Student: What is the target, and where does the binder sit on it?

Tutor: The target is a LytTR family transcriptional regulator DNA-binding domain-containing protein from Levilactobacillus brevis, possibly just one domain of it. The site combines an exposed strand edge, the hydrophobic face of a neighbouring helix, and a more polar patch around another helix. Every structure and binding effect we discuss is calculated, and none is measured.

Student: Here is the target sequence: MLNLSERQAVTMHVTFNLKASFIPPFITINAPAETPELQHLATNISQLTNSQLIAGISPRGTRELVPVNQIIRIHTDAKHVVMETKATSYTLTQRIYQLKQLLPSDLFLQLSSGELGTV

The starting design is this 94-residue minibinder: SEEENEKKIIAFLEKAEKARKNGEDSATGEILLDDIPFDIEITFDEDPKDGEFAKEVIITADDVSIEIGMPLSKIKLFEIAMELLEFKKKEAAQ

Backbone model:
Amino acid sequence: MLNLSERQAVTMHVTFNLKASFIPPFITINAPAETPELQHLATNISQLTNSQLIAGISPRGTRELVPVNQIIRIHTDAKHVVMETKATSYTLTQRIYQLKQLLPSDLFLQLSSGELGTV
Amino acid sequence: SEEENEKKIIAFLEKAEKARKNGEDSATGEILLDDIPFDIEITFDEDPKDGEFAKEVIITADDVSIEIGMPLSKIKLFEIAMELLEFKKKEAAQ
């Protein structure tokens, strides 16, 4: 190999305050290259850290991040789990028992084996 | 499968919750999601409020890692892991 130049990995860092009593929140993503797909990931991660969100499939078939505080109830529909909001309904990929393990217990109440409602 | 991947992430989070309740300061695990190795390290919040679970997490999927220093709930960790998985699955499909 006459040229030993290698493509250098790009590391993205968030600067933070180093005083122990004022440690600001941070997100660091380490990856071999900065791509549009990596930028999209970083945006989604930032979104997830700022709000309690859950991914749902819209009626148009698109995956969307939905604020947990917009959920009215979650129930089963034959072969799907459905999350209802004031605006529309989403299909979830998790089962009711899994959602009980993930969601804040002070915000949801199990109404039946197939239904969670907001408190 | 997606259902199996979600189940593996949830199972790890439940094991981590048990470790936290047993007084451990952190939990680590390595799980295989669609043949992609994930390494997850959780540092627990010392004085968690309801819904807060971790104060720091490092999730590594192959050559990409996400380090987060802030209070995080289990649902946030679950969705963050799923987002990284979706990124790696798209990368593999190209």

How do they meet?

Tutor: Binder strand 4 pairs with target F26, T28 and N30. Binder helix 2 lies along target L41, I45 and L48, while binder helix 1 reaches target Q94 and Q98. Each step makes substitutions in the best binder so far, called the reference, and is judged against it.

Student: What do M70→F and I75→F do together?

Tutor: Predicted binding is weaker, so the start remains the reference. In a binder loop, F70 keeps methionine's partners and adds target F26. On helix 2, F75 stays against target I54, L102 and L103 but leaves Q52. Binder I68 and K76 both lose target T49, suggesting that the bulkier rings shift their neighbours, though neither can be singled out.

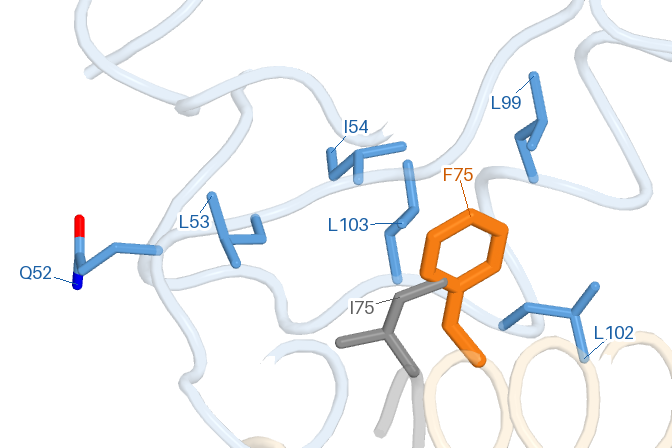
I75→F is shown near target Q52, I54, L102 and L103, with the old side chain gray, the new one orange and target residues blue. These views use one predicted model apiece and draw its polar contacts as dashes; the text goes by what most predictions agree on, which may be fewer bonds.

Student: What about M70→S with E91→Q?

Tutor: The predicted effect is positive, and this becomes the reference. Serine only grazes target P25 and T49, giving up methionine's packing, while binder K76 gains target S51. Position 91, on helix 2, has no lasting contact before or after. A small polar residue may suit the loop, or removing a charge may help, but the contacts do not explain the gain.

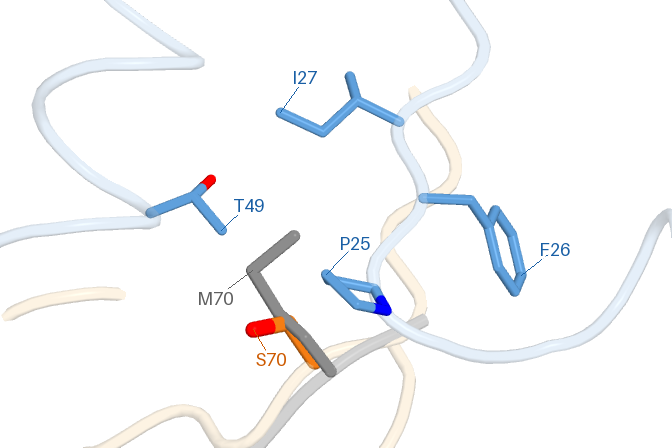
M70→S is shown beside target P25, F26, I27 and T49.

Student: How do I66→H and F78→L fare?

Tutor: Predicted binding is much weaker, and the pair is dropped. In the reference, I66 on strand 4 rests against target I29 and I45, and F78 on helix 2 meets target Q94 and L102. The variant cannot be placed reliably, so its contacts are unknown. Polar histidine probably suits that greasy spot poorly, and leucine may fill less space than the ring.

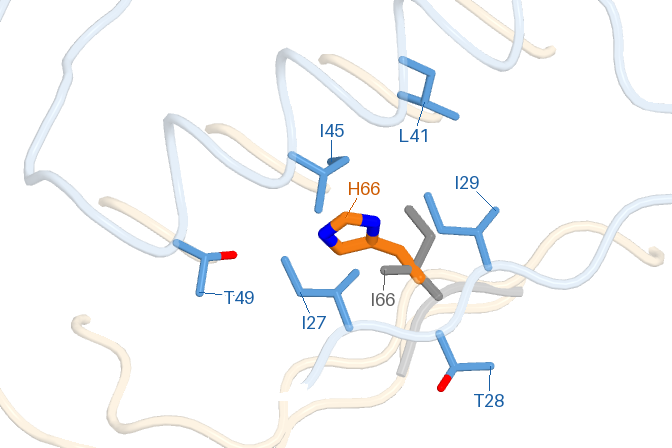
I66→H is laid onto the earlier design's pose, near target I27, I29, L41 and I45.

Student: And K74→L with E79→L?

Tutor: This step has a negative predicted effect, so the reference stays. Both sit on helix 2. Binder K74 trades a hydrogen bond to the backbone of target Q101 for packing against target L102. L79 still touches target L48, but lacks glutamate's salt bridge to target R63 and its bond to the backbone of target A55. Hydrophobic contact apparently does not repay the lost polar links.

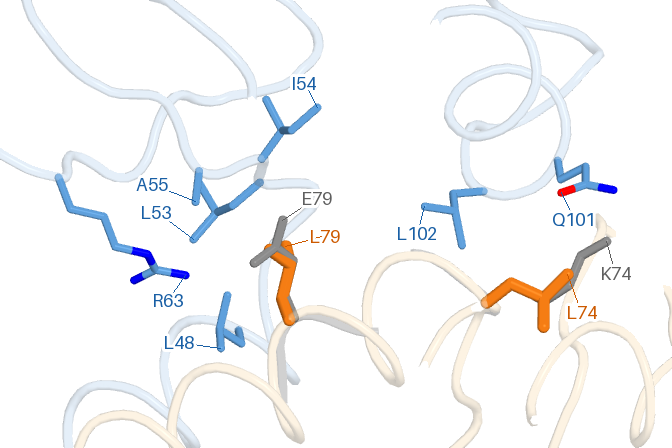
E79→L and K74→L appear with target L48, A55, R63, Q101 and L102.

Student: What happens with I80→T and E83→I?

Tutor: They make predicted binding far weaker and are not kept. On helix 2, I80 normally covers target I45 and L48, while E83 hydrogen-bonds to target N44 and pairs with the charge of target R63. No trustworthy arrangement emerges for the variant. Threonine offers less hydrophobic surface and isoleucine cannot make those polar links, so either could be costly.

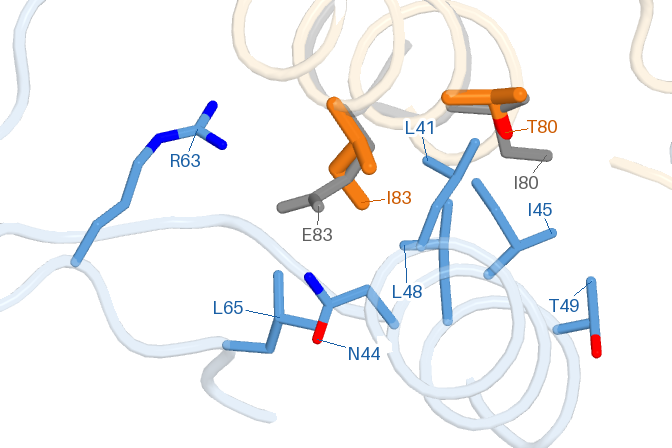
E83→I and I80→T appear with target N44, I45, L48 and R63.

Student: What comes of K76→D and F87→H?

Tutor: Predicted binding is essentially unchanged, and the reference stands. On helix 2, D76 loses lysine's hydrogen bond to the backbone of target T49 and only skims the surface. Farther along, H87 lies against target E37, L38 and L41, as phenylalanine does. Binder S65 also loses its side-chain bond to target N30. Both substitutions seem tolerated, although opposing effects could cancel.

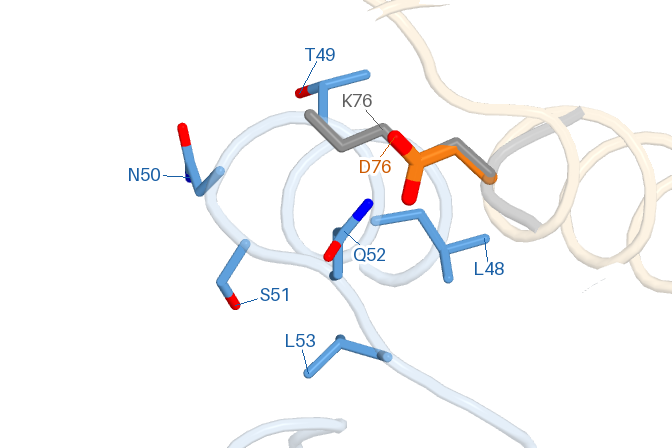
K76→D is shown near target L48, T49, S51 and Q52.

Student: What about I66→P with E83→P?

Tutor: The predicted effect is strongly negative, so neither is retained. The model finds no dependable docking. Proline lacks a backbone amide hydrogen and tends to distort both strands and helices. It may therefore damage the fold, besides replacing the side chains that meet target I29 and I45 from position 66, and target N44 and R63 from position 83.

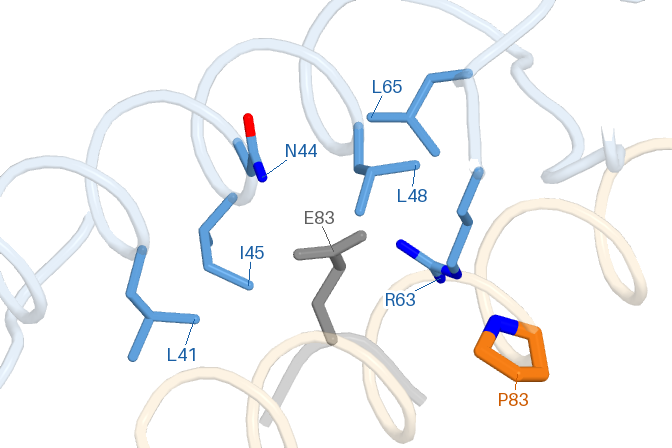
E83→P is overlaid on the earlier design's pose, beside target N44, L48 and R63.

Student: How does S70→N do alongside I80→T?

Tutor: Binding is predicted to be much weaker, leaving the reference in place. The variant's position is uncertain. Binder S70 has little contact to lose, whereas I80 sits against target I45 and L48. Both steps containing I80→T fare very poorly, which points to a need for hydrophobic bulk there, though neither isolates it.

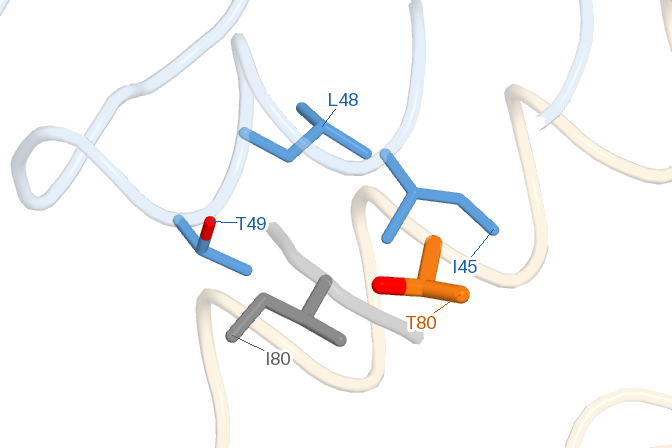
I80→T is shown with target I45, L48 and T49.

Student: And E6→M with I66→Y?

Tutor: Far weaker predicted binding rules this pair out. In the reference, E6 on helix 1 hydrogen-bonds to target T93 and Q94, which methionine's side chain cannot do in the same way. Tyrosine may be too large for the space I66 occupies beside target I29 and I45. Without a credible complex, this step cannot separate those explanations.

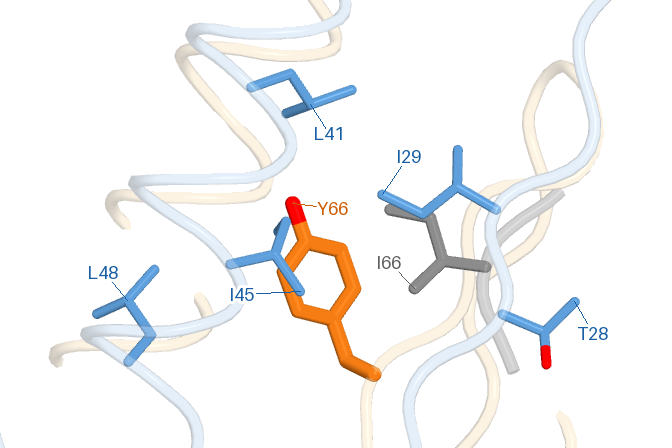
I66→Y is placed on the earlier design's pose, among target I29, L41, I45 and L48.

Student: What do E6→P and K7→R give?

Tutor: They weaken predicted binding and are set aside. P6 loses the hydrogen bonds to target T93 and Q94 and merely brushes target Q98. R7, like the lysine before it, hardly engages, lying near target Y97 and Q98. Little replaces the lost contacts, and proline may also unsettle helix 1.

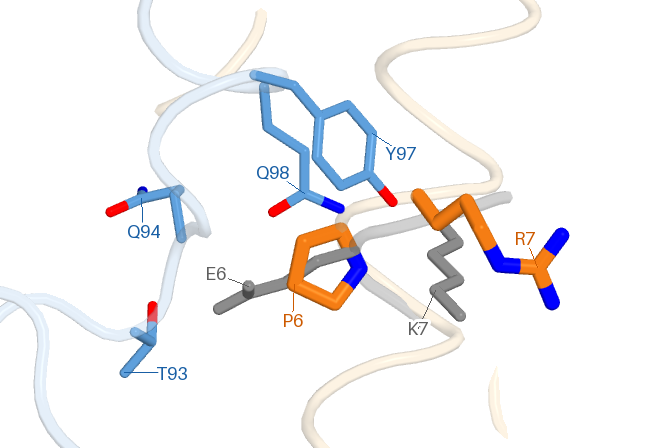
E6→P and K7→R appear with target T93, Q94, Y97 and Q98.

Student: What if E6→M comes with S65→T?

Tutor: Predicted binding is stronger, and both enter the reference. M6 lies against target T93 and Q94, replacing hydrogen bonds with packing. T65 keeps the backbone pairing with target N30 but loses the side-chain bond, and binder E83 gains target I45. Threonine's preference for strands and methionine's for helices may both help, so the credit is unresolved. The result also makes I66→Y the likelier cause of the earlier loss with E6→M.

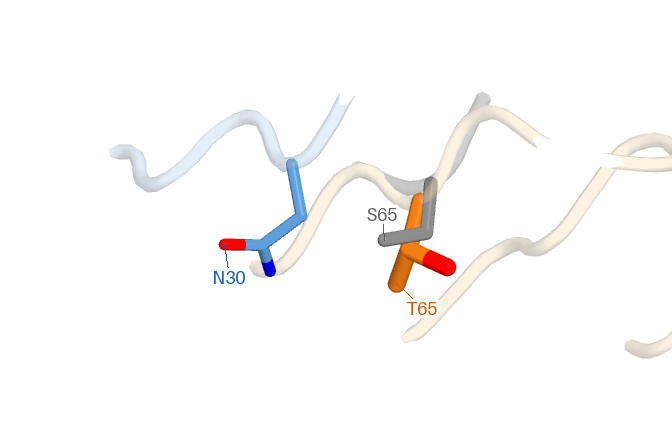
S65→T is shown next to target N30.

Student: How about E79→D and F87→G?

Tutor: There is a large negative predicted effect, and the reference holds. The variant has no well-defined placement. Aspartate keeps the charge but may be too short to reach target A55 and R63. Glycine removes the whole ring that covers target E37, L38 and L41, and can loosen a helix too.

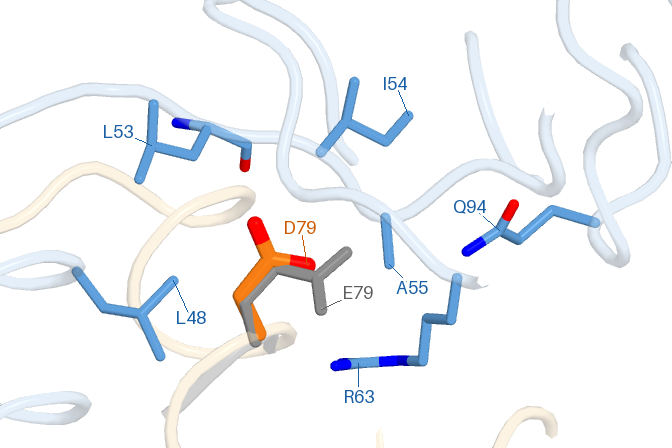
E79→D is laid onto the earlier design's pose, near target L48, I54, A55 and R63.

Student: What does F87→Y do alone?

Tutor: Predicted binding comes out weaker, so phenylalanine stays. Tyrosine meets the same target residues, E37, L38 and L41, while binder E83 loses target I45. The added hydroxyl may be awkward to accommodate or may nudge the helix, but such similar contacts give no clear cause.

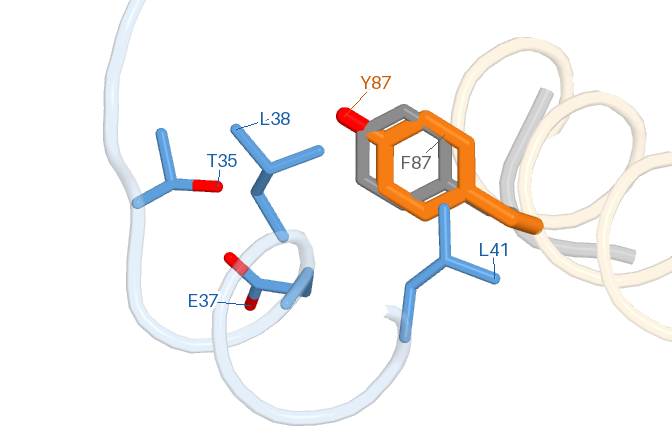
F87→Y is shown with target T35, E37, L38 and L41.

Student: And I66→M with E67→D?

Tutor: The predicted effect is negative, and neither carries forward. M66 still meets target I29 and I45, and D67 still touches target F26 and pairs with the backbone of target T28. Binder I68 even gains target I45, so the contacts do not account for it. Aspartate is a poor strand former, and flexible methionine may support the strand less well than branched isoleucine.

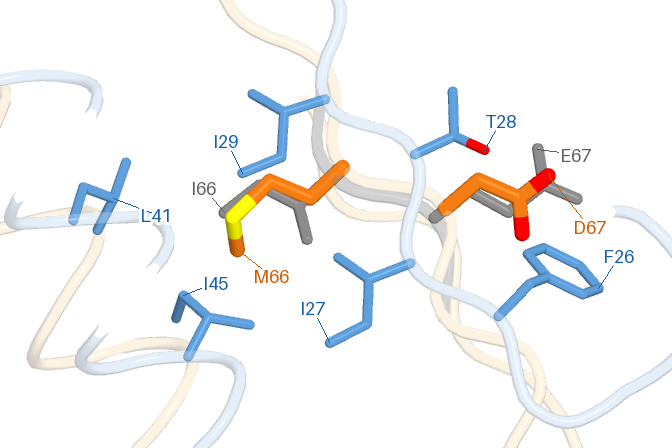
I66→M and E67→D appear with target F26, T28, I29 and I45.

Student: What happens with K7→D?

Tutor: It strengthens predicted binding and gives a new reference. Where lysine scarcely reaches target Q98, aspartate hydrogen-bonds to target Y97 and Q98 and rests against the tyrosine. Binder E3 gains bonds to the same residues, and binder M6 adds target Q98, although helix 2 gives up some packing. Helix 1 seems to seat more closely, perhaps also because an acid suits the neighbourhood of target R95.

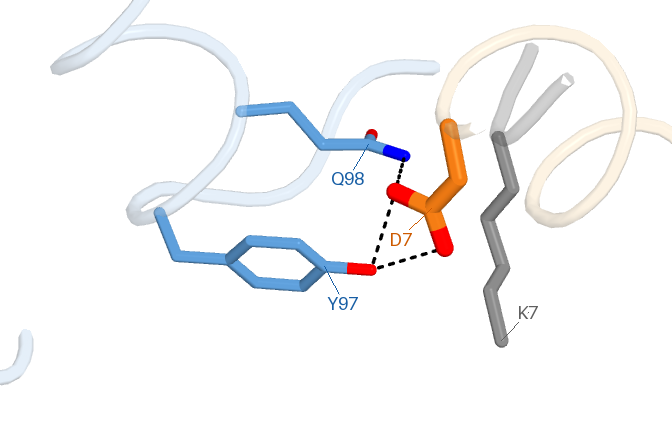
K7→D is shown beside target Y97 and Q98.

Student: What about F87→K?

Tutor: Predicted binding becomes far weaker, so F87 is retained. This substitution alone leaves the model unable to settle on a complex. Lysine replaces a flat ring with a flexible, charged chain, which probably covers target L38 and L41 poorly, even with acidic target E37 nearby.

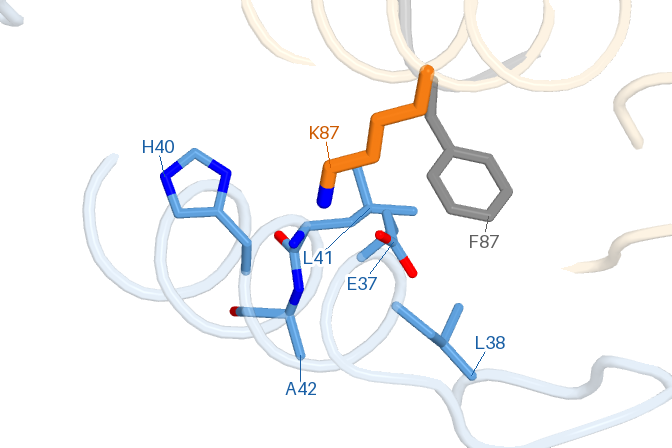
F87→K is overlaid on the earlier design's pose, near target E37, L38 and L41.

Student: How do E3→D and K76→A fare?

Tutor: Their predicted effect is negative, and the reference is unchanged. On helix 1, D3 keeps the salt bridge to target R95 but loses the bonds to target Y97 and Q98. A76 loses lysine's contacts with target T49 and S51, and only grazes target L48. Since the step containing K76→D is about neutral, shortening E3 may matter more, but that is not isolated.

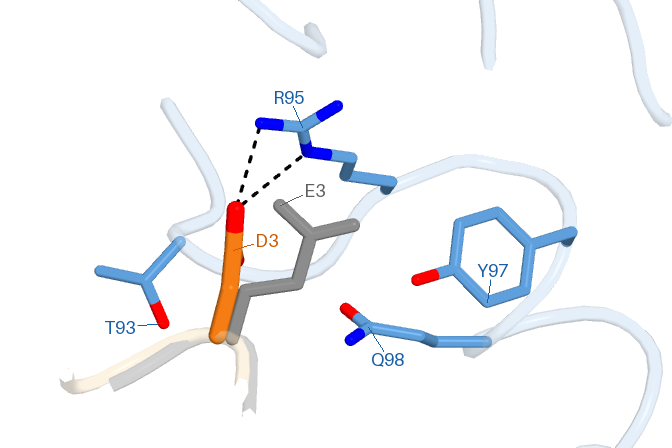
E3→D is shown with target T93, R95, Y97 and Q98.

Student: Which design is best overall?

Tutor: It carries E6→M, K7→D, S65→T, M70→S and E91→Q. Its predicted binding is much stronger than the start's, and its interface is modelled with confidence. Its sequence is: SEEENMDKIIAFLEKAEKARKNGEDSATGEILLDDIPFDIEITFDEDPKDGEFAKEVIITADDVTIEIGSPLSKIKLFEIAMELLEFKKKQAAQ

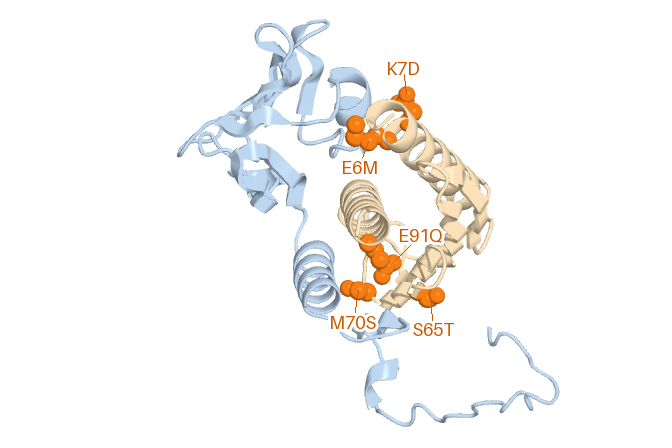
The whole final complex is shown with the target pale blue, the binder pale orange and the side chains that differ from the start as orange spheres.

Student: So what does this target want from a binder?

Tutor: The predictions favor a strand at binder positions 65 to 69 that pairs with the backbone of target F26, T28 and N30, with isoleucine at 66 against target I29 and I45. On helix 2, they favor hydrophobic I80 against target I45 and L48, and a ring at 87 over target L38 and L41. Phenylalanine serves there, histidine appears tolerated, and tyrosine does less well.

Around that core, they favor glutamates at binder 79 and 83, facing target A55, N44 and R63. On helix 1, the clearest preference is aspartate at 7 for target Y97 and Q98, accompanied by E3 and M6. Binder position 70 needs no large side chain.

They disfavor lysine at 87 and, on the evidence of paired substitutions, glycine at 87, rings at 66, threonine at 80, shortening or removing those glutamates, and proline in the contacting strand or helices.